Target, an SMI1/KNR4 family protein from Wohlfahrtiimonas chitiniclastica: MDKLLKIIKDNDAVIRPASELELEIEMFRKDLGINFSGEYEKYLSNLGSVRFGSCETYGFDVNEGSFLKLLNLYRDLSNHEEYPHSAVPLMKFDDDSYYLYDNHSEMILEWFTYEGGVASTLHEDIEEFIIKNLFNQKID

Starting antibody Fv, with VH and VL each numbered sequentially: VH: EVKLLESGGGLVKPGGSLKLSCTASGIKLSYQFLSWVRQIPEKRLEWVASIYYGDSTKYPDSVAGRFTISRDNVRNILYLQMSSLRSEDTALYYCARLLRDNYWGQGTLVTVSS VL: DIVMTQAAFSNPVTLGTSASISCRSTKSLKHSKRRNGLYWYLQKPGQSPQLLIYQASNRASGVPNRFSSSGSGTDFTLRISRVEAEDVGVYYCAQGFRRQRTFGGGTKLEIK

Predicted complex (target, then binder):
């Protein structure tokens, strides 16, 4: 996390770490059947979401706006038959294409809505993914 | 570079069974969207099976209940198990990845004849 | 349930001129403001099919810009400017809804 936090500071990127998550975690578990991984909870607690330029990662902050945005997008995407139900949107990369974080497999997935499926899997964790795909920096 | 190579085709009588294999190099097949497509020589291409990220499967009505797609992630092999074969199943069978990162094997011929 | 229709042969063309290949679907393939679930494939003699166009307007990697596609909804056209000898083969359109493929019957490109 230290490398990413330095990159965030050096680029004046905006984060909104979640201070309390109990209700949102319980809502996802109880209403949607999603158990957040430890990695995803750390992402929410330490970063919440990351905004750099015109790009941002999904997550939620203390305000309901970002939580509702994520929840509505999840409901939209999960209506597709082949959607991996433990996956939550992480970052949009085209009009109808998303990187997802799958809490069950702990992998980052490329999802194409217009084709209704996961195209590939990435072996990066969330920190490495953000460095590479939001900040466009190489990972050693 | 990704390479797909089909095998297991041959001559079989109507009502018989055959299992096709597709070996892959340059790509791990686990979690990948993969398909089988067949072609009667000089005729139409027909999709016949797909396997998805979560190992769910889809088939057209023409082969549903008779064909089964599966994969062995340890050996990195995609399979097509065909049963209750009919003369109209005679075709060249390709394994393929049907996305913008498009890959096809060279095909394996299945002939269903008395 | 979706039928893709193509003529079996193109109009014969002279090398270096343009060719057009038509494709019609029985149901609209439009699924967003800018996207249609239409795909074009080329099968050269003795080879496996290769992707030319995805989502009606996007060239696949390595496909020359002399290949283009137009149309929306139910009617689509593949255009090949400056036809070369290596373009000989059968051109298939396909609908790609839910990653399934329903192929047209194929159009054979004829050169004079």
């Amino acid at each position: 996390m230290d490398k990413l936090l330095k990159i965030i500071k050096d680029n004046d990127a905006v984060i909104r770490p979640a201070s309390e998550l109990e209700l949102e975690i319980e809502m996802f578990r109880k209403d949607l059947g999603i158990n957040f991984s430890g990695e995803y909870e750390k992402y929410l607690s330490n970063l919440g979401s990351v905004r750099f330029g015109s790009c941002e990662t999904y997550g939620f902050d203390v305000n309901e706006g970002s939580f509702l945005k994520l929840l509505n997008l999840y409901r939209d995407l999960s209506n597709h038959e082949e959607y991996p139900h433990s996956a939550v949107p992480l970052m949009k990369f085209d009009d109808d294409s998303y990187y997802l974080y799958d809490n069950h497999s702990e992998m980052i997935l490329e999802w194409f809505t217009y084709e209704g499926g996961v195209a590939s899997t990435l072996h990066e964790d969330i920190e490495e993914f953000i460095i590479k795909n939001l900040f466009n920096q190489k990972i050693d | 570079e990704v390479k797909l190579l089909e095998s297991g085709g041959g001559l079989v009588k109507p009502g018989g069974s055959l299992k096709l294999s597709c070996t892959a190099s340059g790509i791990k097949l686990s979690y990948q969207f993969l398909s089988w497509v067949r072609q009667i020589p000089e005729k139409r291409l027909e999709w016949v099976a797909s396997i998805y990220y979560g190992d769910s499967t889809k088939y057209p009505d023409s082969v549903a209940g008779r064909f089964t797609i599966s994969r062995d992630n340890v050996r990195n092999i995609l399979y097509l198990q065909m049963s209750s074969l009919r003369s109209e199943d005679t075709a060249l069978y390709y394994c393929a990845r049907l996305l913008r990162d498009n890959y096809w094997g060279q095909g394996t011929l299945v002939t269903v004849s008395s | 349930d979706i039928v893709m229709t193509q003529a079996a042969f193109s109009n014969p063309v002279t090398l270096g001129t343009s060719a057009s290949i038509s494709c019609r679907s029985t149901k609209s393939l439009k699924h967003s403001k800018r996207r249609n679930g239409l795909y074009w494939y080329l099968q050269k003699p003795g080879q496996s099919p290769q992707l030319l166009i995805y989502q009606a307007s996007n060239r696949a990697s390595g496909v020359p810009n002399r290949f283009s596609s137009s149309g929306s909804g139910t009617d689509f056209t593949l255009r090949i400017s400056r036809v070369e000898a290596e373009d000989v083969g059968v051109y298939y359109c396909a609908q790609g809804f839910r990653r399934q493929r329903t192929f047209g019957g194929g159009t054979k490109l004829e050169i004079k």

All structures and outcomes here reflect a computational model's reading of the interface, not a laboratory measurement.

## Step 1: VH Y53L/R97W

VH Y53L/R97W is predicted to weaken binding, so the starting design remains the reference, the best design so far. There, VH Y53 in CDR-H2 lies against target P84, L109, V118 and T121 and hydrogen-bonds to target D102 and S105. VH R97 in CDR-H3 bonds to the backbone of target A119. The variant cannot be placed reliably, but leucine lacks the tyrosine's ring and hydroxyl, and tryptophan lacks arginine's flexible reach, so either could be costly.

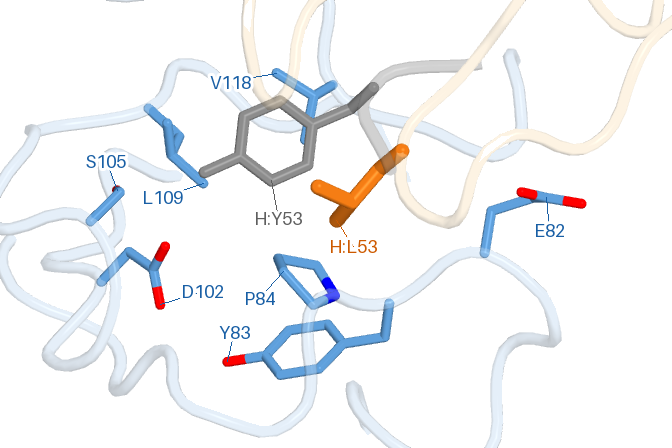
VH Y53L near target P84, D102, S105 and L109, with the old side chain gray, the new one orange and target residues blue. Throughout, dashed lines are the polar contacts of just the one model drawn; the text counts only contacts that most of the models share.

## Step 2: VH R100K and VL Y39I

Predicted binding weakens with VH R100K and VL Y39I, and both are dropped. In the reference, VH R100 in CDR-H3 rests on target F112, and VL Y39 in CDR-L1 hydrogen-bonds to target E115. The new pose is uncertain. Isoleucine's side chain cannot make that bond, and lysine keeps the charge but loses the flat guanidinium group that may suit an aromatic neighbor.

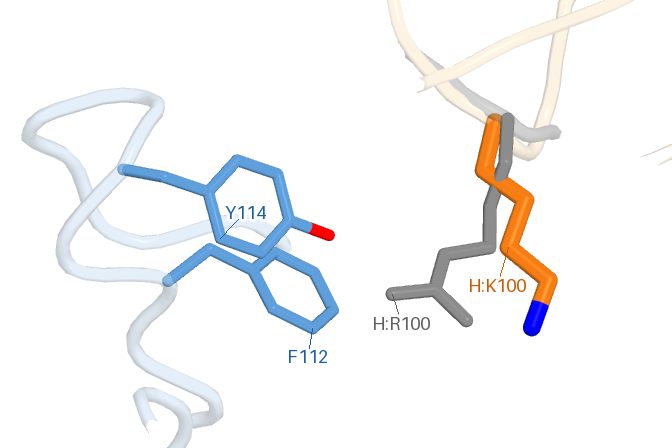
VH R100K beside target F112 and Y114, with the variant laid onto the reference pose.

## Step 3: VL G37Y/Y39R

VL G37Y/Y39R is predicted to strengthen binding and becomes the reference. Where glycine makes no lasting contact, VL Y37 reaches from CDR-L1 to lie against target Y114 and E115 and hydrogen-bond to target D96. VL R39 replaces the hydrogen bond to target E115 with a salt bridge. Added surface and a complementary charge probably outweigh the loss of a hydrogen bond between VH S56 and target E82, though the two mutations' shares cannot be separated.

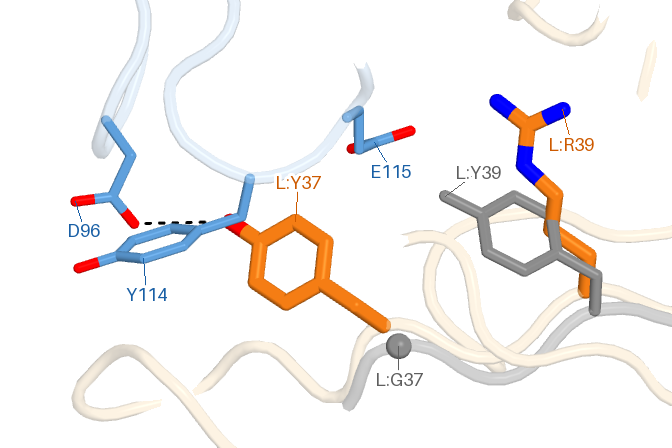
VL G37Y/Y39R with target D96, Y114 and E115.

## Step 4: VH Y52P and VL Y37F

Together, VH Y52P and VL Y37F are predicted to weaken binding sharply, and the reference stands. VH Y52 in CDR-H2 normally touches target E82, while VL Y37 engages target D96, Y114 and E115. No dependable pose emerges for the variant. Phenylalanine removes the hydroxyl available to target D96, and proline may distort CDR-H2.

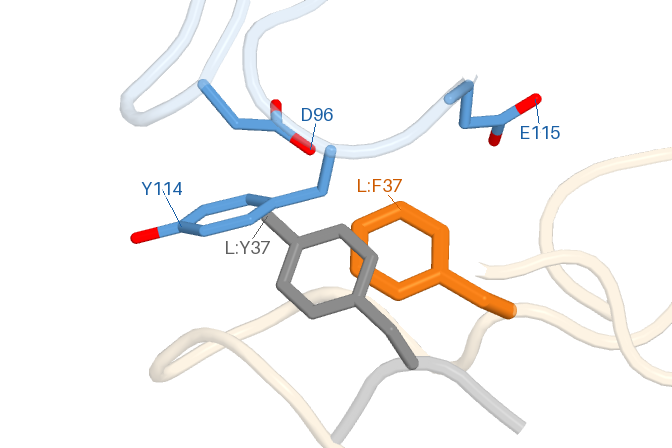
VL Y37F beside target D96, Y114 and E115.

## Step 5: VL R34N/R99S

VL R34N/R99S leaves predicted binding essentially unchanged and is not carried forward. In CDR-L1, VL N34 gives up the arginine's salt bridge to target D95, and VL R35 loses its bridge to the same residue. In CDR-L3, VL S99 hydrogen-bonds to target E81, which the arginine only grazes. The changes may offset each other, or these salt bridges may contribute little.

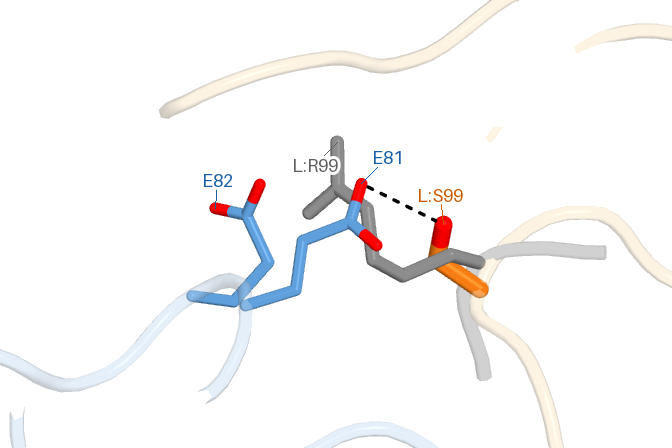
VL R99S near target E81 and E82.

## Step 6: VL G96R/F97Y

With VL G96R/F97Y, binding is predicted to weaken greatly, so the pair is discarded. In the reference CDR-L3, VL G96 sits at the edge of target Y114 and E115, and VL F97 leans on target Y114. The variant has no trustworthy pose to explain the result. One possibility is that VL position 96 needs glycine's small size or backbone freedom, even with an acidic partner nearby.

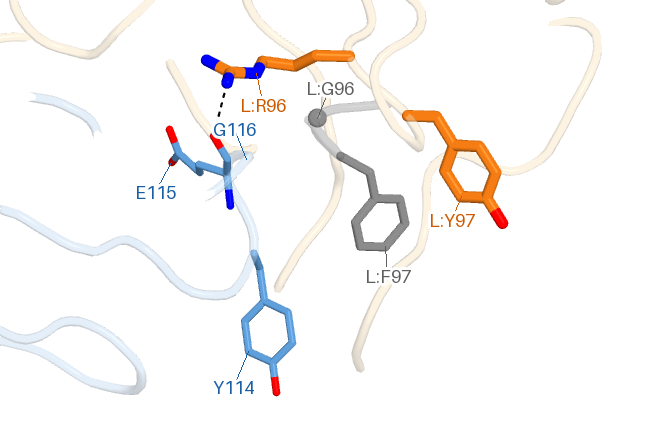
VL G96R/F97Y with target Y114, E115 and G116.

## Step 7: VL S32G/R35Y

VL S32G/R35Y is predicted to weaken binding severely and is not kept. In the reference CDR-L1, VL S32 skims target D96, and VL R35 forms salt bridges with target D94 and D95. The new contacts cannot be assigned with confidence. Glycine may loosen the loop, and a bulky tyrosine may fit poorly against this acidic stretch.

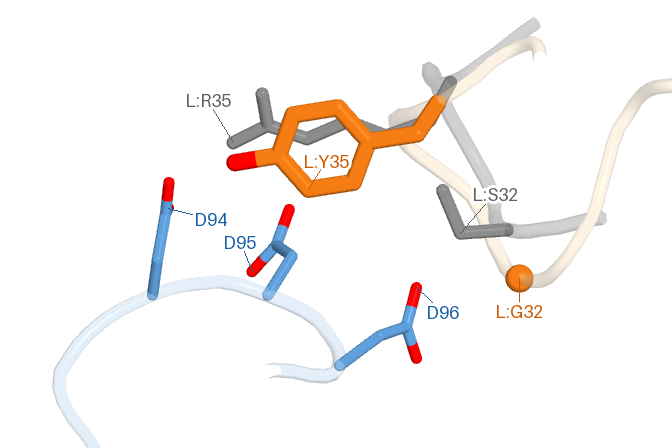
VL S32G/R35Y near target D94, D95 and D96, with the variant laid onto the reference pose.

## Step 8: VH Y52K/Y53D

Much weaker binding is predicted for VH Y52K/Y53D, leaving the reference in place. VH Y52 contacts target E82, while VH Y53 fills a site lined by target P84, M107, L109, V118 and T121 and bonds to target D102 and S105. The variant's placement is unresolved, but aspartate would plausibly be unwelcome among hydrophobic residues and next to another carboxylate.

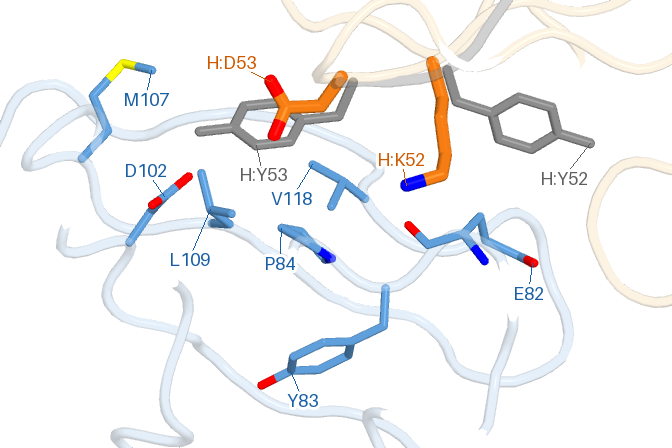
VH Y52K/Y53D near target E82, P84, D102 and L109, with the variant laid onto the reference pose.

## Step 9: VH L99F and VL R35H

VH L99F with VL R35H is predicted to strengthen binding, and both enter the reference. In CDR-H3, leucine at this stage touches only target A119, whereas VH F99 spans target F112, E115 and A119. VL H35 trades salt bridges to target D94 and D95 for a hydrogen bond to D94. VL R34 gains a bridge to target D94, and VL Q55 loses a hydrogen bond to target E115. Broader aromatic packing may drive the gain, with VL R34 making up for the lost charge, but neither mutation is tested alone.

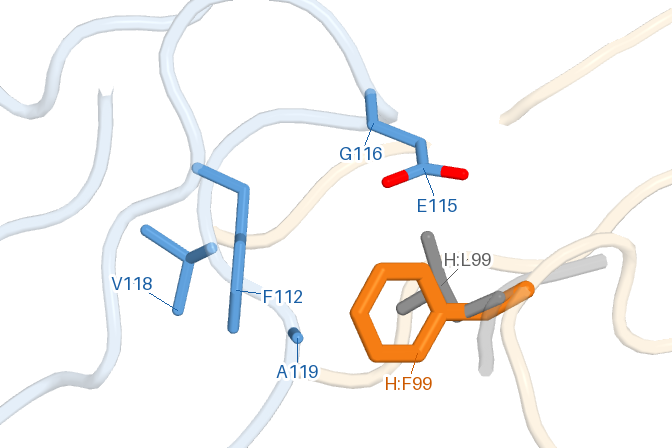
VH L99F among target F112, E115 and A119.

## Step 10: VL H31Y/F97R

Modelled binding weakens with VL H31Y/F97R, which is set aside. Both original rings, one in CDR-L1 and one in CDR-L3, rest on target Y114. VL Y31 instead meets target D96 and T113, and VL R97 finds no stable partner. VH K58 also loses its salt bridge to target E81. New contacts from VL Q55 to target D96 and from VL R101 to target E115 apparently fail to compensate.

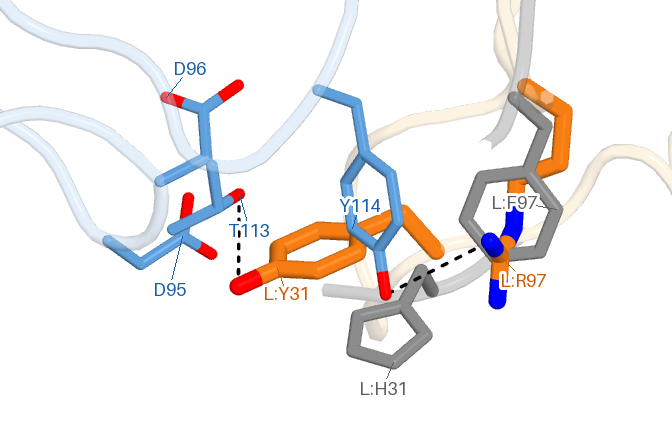
VL H31Y/F97R with target D96, T113 and Y114.

## Step 11: VH Y31S and VL R101Y

Combining VH Y31S and VL R101Y is predicted to strengthen binding, giving a new reference. In CDR-H1, the tyrosine's packing against target M107 and T121 gives way to a backbone-to-backbone hydrogen bond between VH S31 and target T121. The smaller side chain may let the loop approach this strand more closely.

VL position 101 in CDR-L3 only brushes target G116 before and after, so its contacts reveal little about its role. Elsewhere, VH F33 gains packing against target A119, VL S32 against target Y114 and VL R34 against target D95, while VH Y52 leaves target E82 and G116.

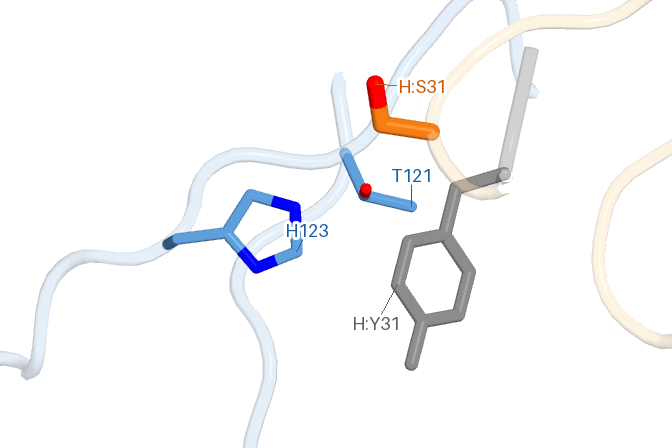
VH Y31S near target T121 and H123, with the old binder laid onto the new pose.

## Step 12: VL Y37N/G96N

VL Y37N/G96N is predicted to weaken binding markedly, and the reference holds. VL Y37 covers target Y114 and E115, but asparagine hardly reaches Y114. VL N96 merely swaps a glancing contact with target Y114 for one with E115. Packing of VH F33 on target A119 and VL R34 on target D95 also disappears. Losing the ring is a likely cause, although replacing the glycine may matter too.

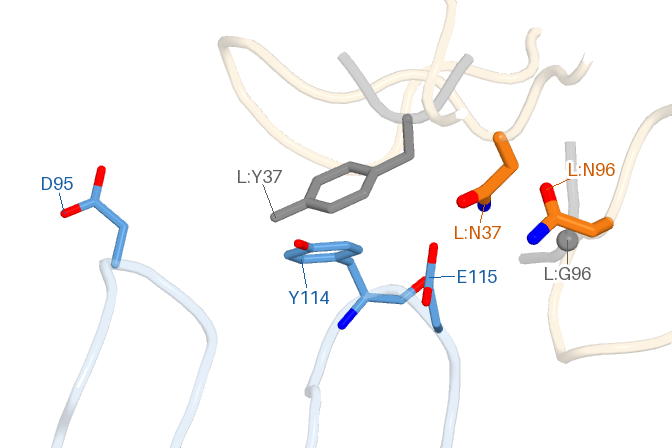
VL Y37N/G96N with target D95, Y114 and E115.

## Step 13: VL F97W/Y101I

The prediction for VL F97W/Y101I is weaker binding, so neither mutation is retained. VL W97 lies more fully against target Y114 than phenylalanine now does, while VL I101 loses the faint contact with target G116. Across the interface, VH S31 loses its backbone bond to target T121, and VH F33 its packing on target A119. The altered CDR-L3 may shift the Fv, gaining a local contact at the expense of VH.

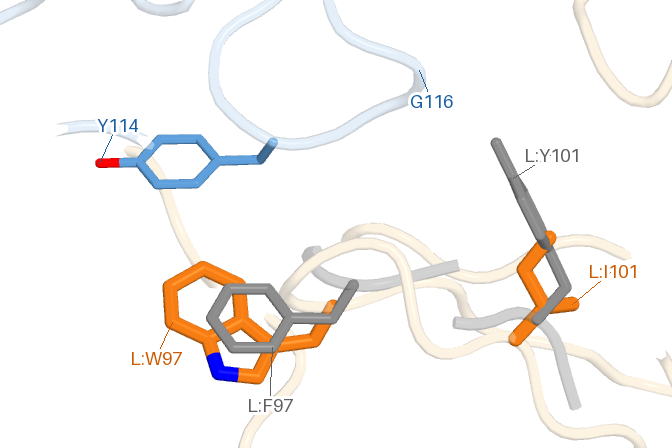
VL F97W/Y101I beside target Y114 and G116.

## Step 14: VH R97Y and VL H35F

VH R97Y plus VL H35F is predicted to weaken binding greatly and is not adopted. VH Y97 only grazes target A119, losing the arginine's bond to its backbone. VL F35 spreads over target D94, D95 and D96, where histidine now touches just D95, but it offers these carboxylates no hydrogen bond. VH F99 gains contact with target G116, yet VH F33 no longer packs against target A119, and VH R100 loses a salt bridge to target E115. The extra packing seems a poor exchange for polar interactions.

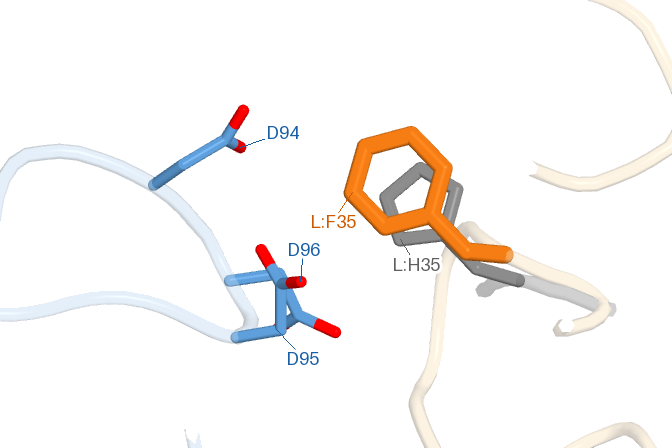
VL H35F against target D94, D95 and D96.

## Step 15: VL S32F/R39I

Binding is predicted to weaken steeply with VL S32F/R39I, and the reference is unchanged. VL S32 sits against target Y114, and VL R39 pairs with target E115. The variant yields no reliable arrangement, but phenylalanine may crowd CDR-L1, and isoleucine, as in step 2, removes a polar partner for target E115.

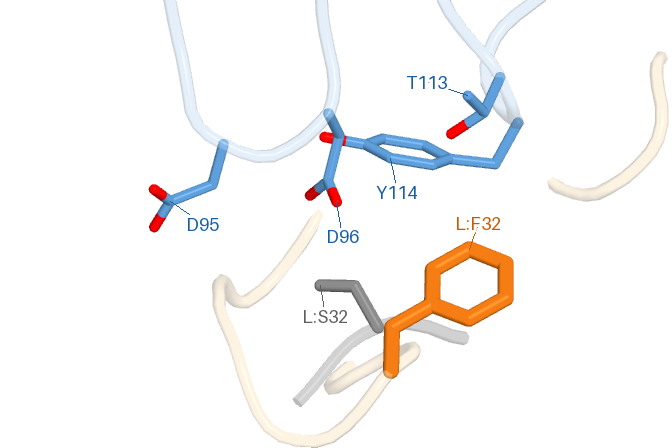
VL S32F near target D95, D96, T113 and Y114.

## The resulting design

The best design overall is the reference from step 11: VH: EVKLLESGGGLVKPGGSLKLSCTASGIKLSSQFLSWVRQIPEKRLEWVASIYYGDSTKYPDSVAGRFTISRDNVRNILYLQMSSLRSEDTALYYCARLFRDNYWGQGTLVTVSS VL: DIVMTQAAFSNPVTLGTSASISCRSTKSLKHSKRHNYLRWYLQKPGQSPQLLIYQASNRASGVPNRFSSSGSGTDFTLRISRVEAEDVGVYYCAQGFRRQYTFGGGTKLEIK

It carries VH Y31S/L99F and VL R35H/G37Y/Y39R/R101Y. It is predicted to bind far more strongly than the starting design, with moderate confidence in the modelled interface.

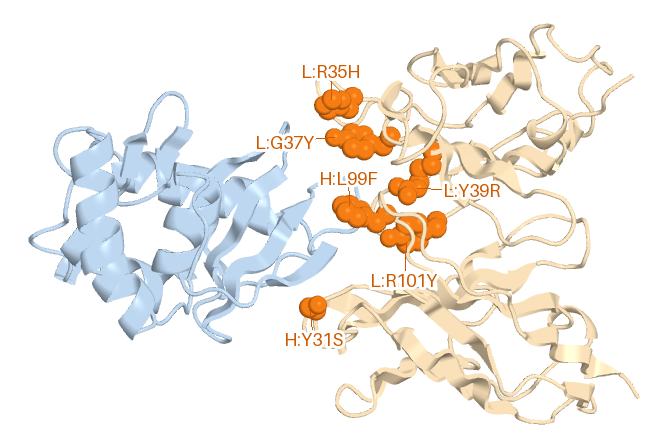
The final complex, with the target pale blue, the binder pale orange and side chains that differ from the start as orange spheres.

## What the target wants

Every step changes two residues, so preferences at single positions are inferences. Around target F112, Y114 and E115, the predictions favor aromatic packing backed by positive charge. VL H31, VL Y37 and VH F99 supply the rings, while VL R39 and VH R100 form salt bridges to target E115.

Along target A119 to T121, they favor hydrogen bonds to the backbone, from VH R97 and from the main chain of VH F33 and a small VH S31. VH Y53 suits the neighboring site by combining hydrophobic packing with bonds to target D102 and S105, and VH K58 complements target E81. The acidic target loop from D94 to D96 accepts histidine at VL position 35, so arginine is not essential there.

The predictions argue against isoleucine at VL 39, phenylalanine or tyrosine at VL 35, and aromatics at VH 97. Every pair that replaces VH Y52, VH Y53, VL S32, VL Y37, VL G96 or VL F97 also fares worse. Added bulk is disfavored when it comes at the cost of the VH hydrogen bonds to the target's backbone.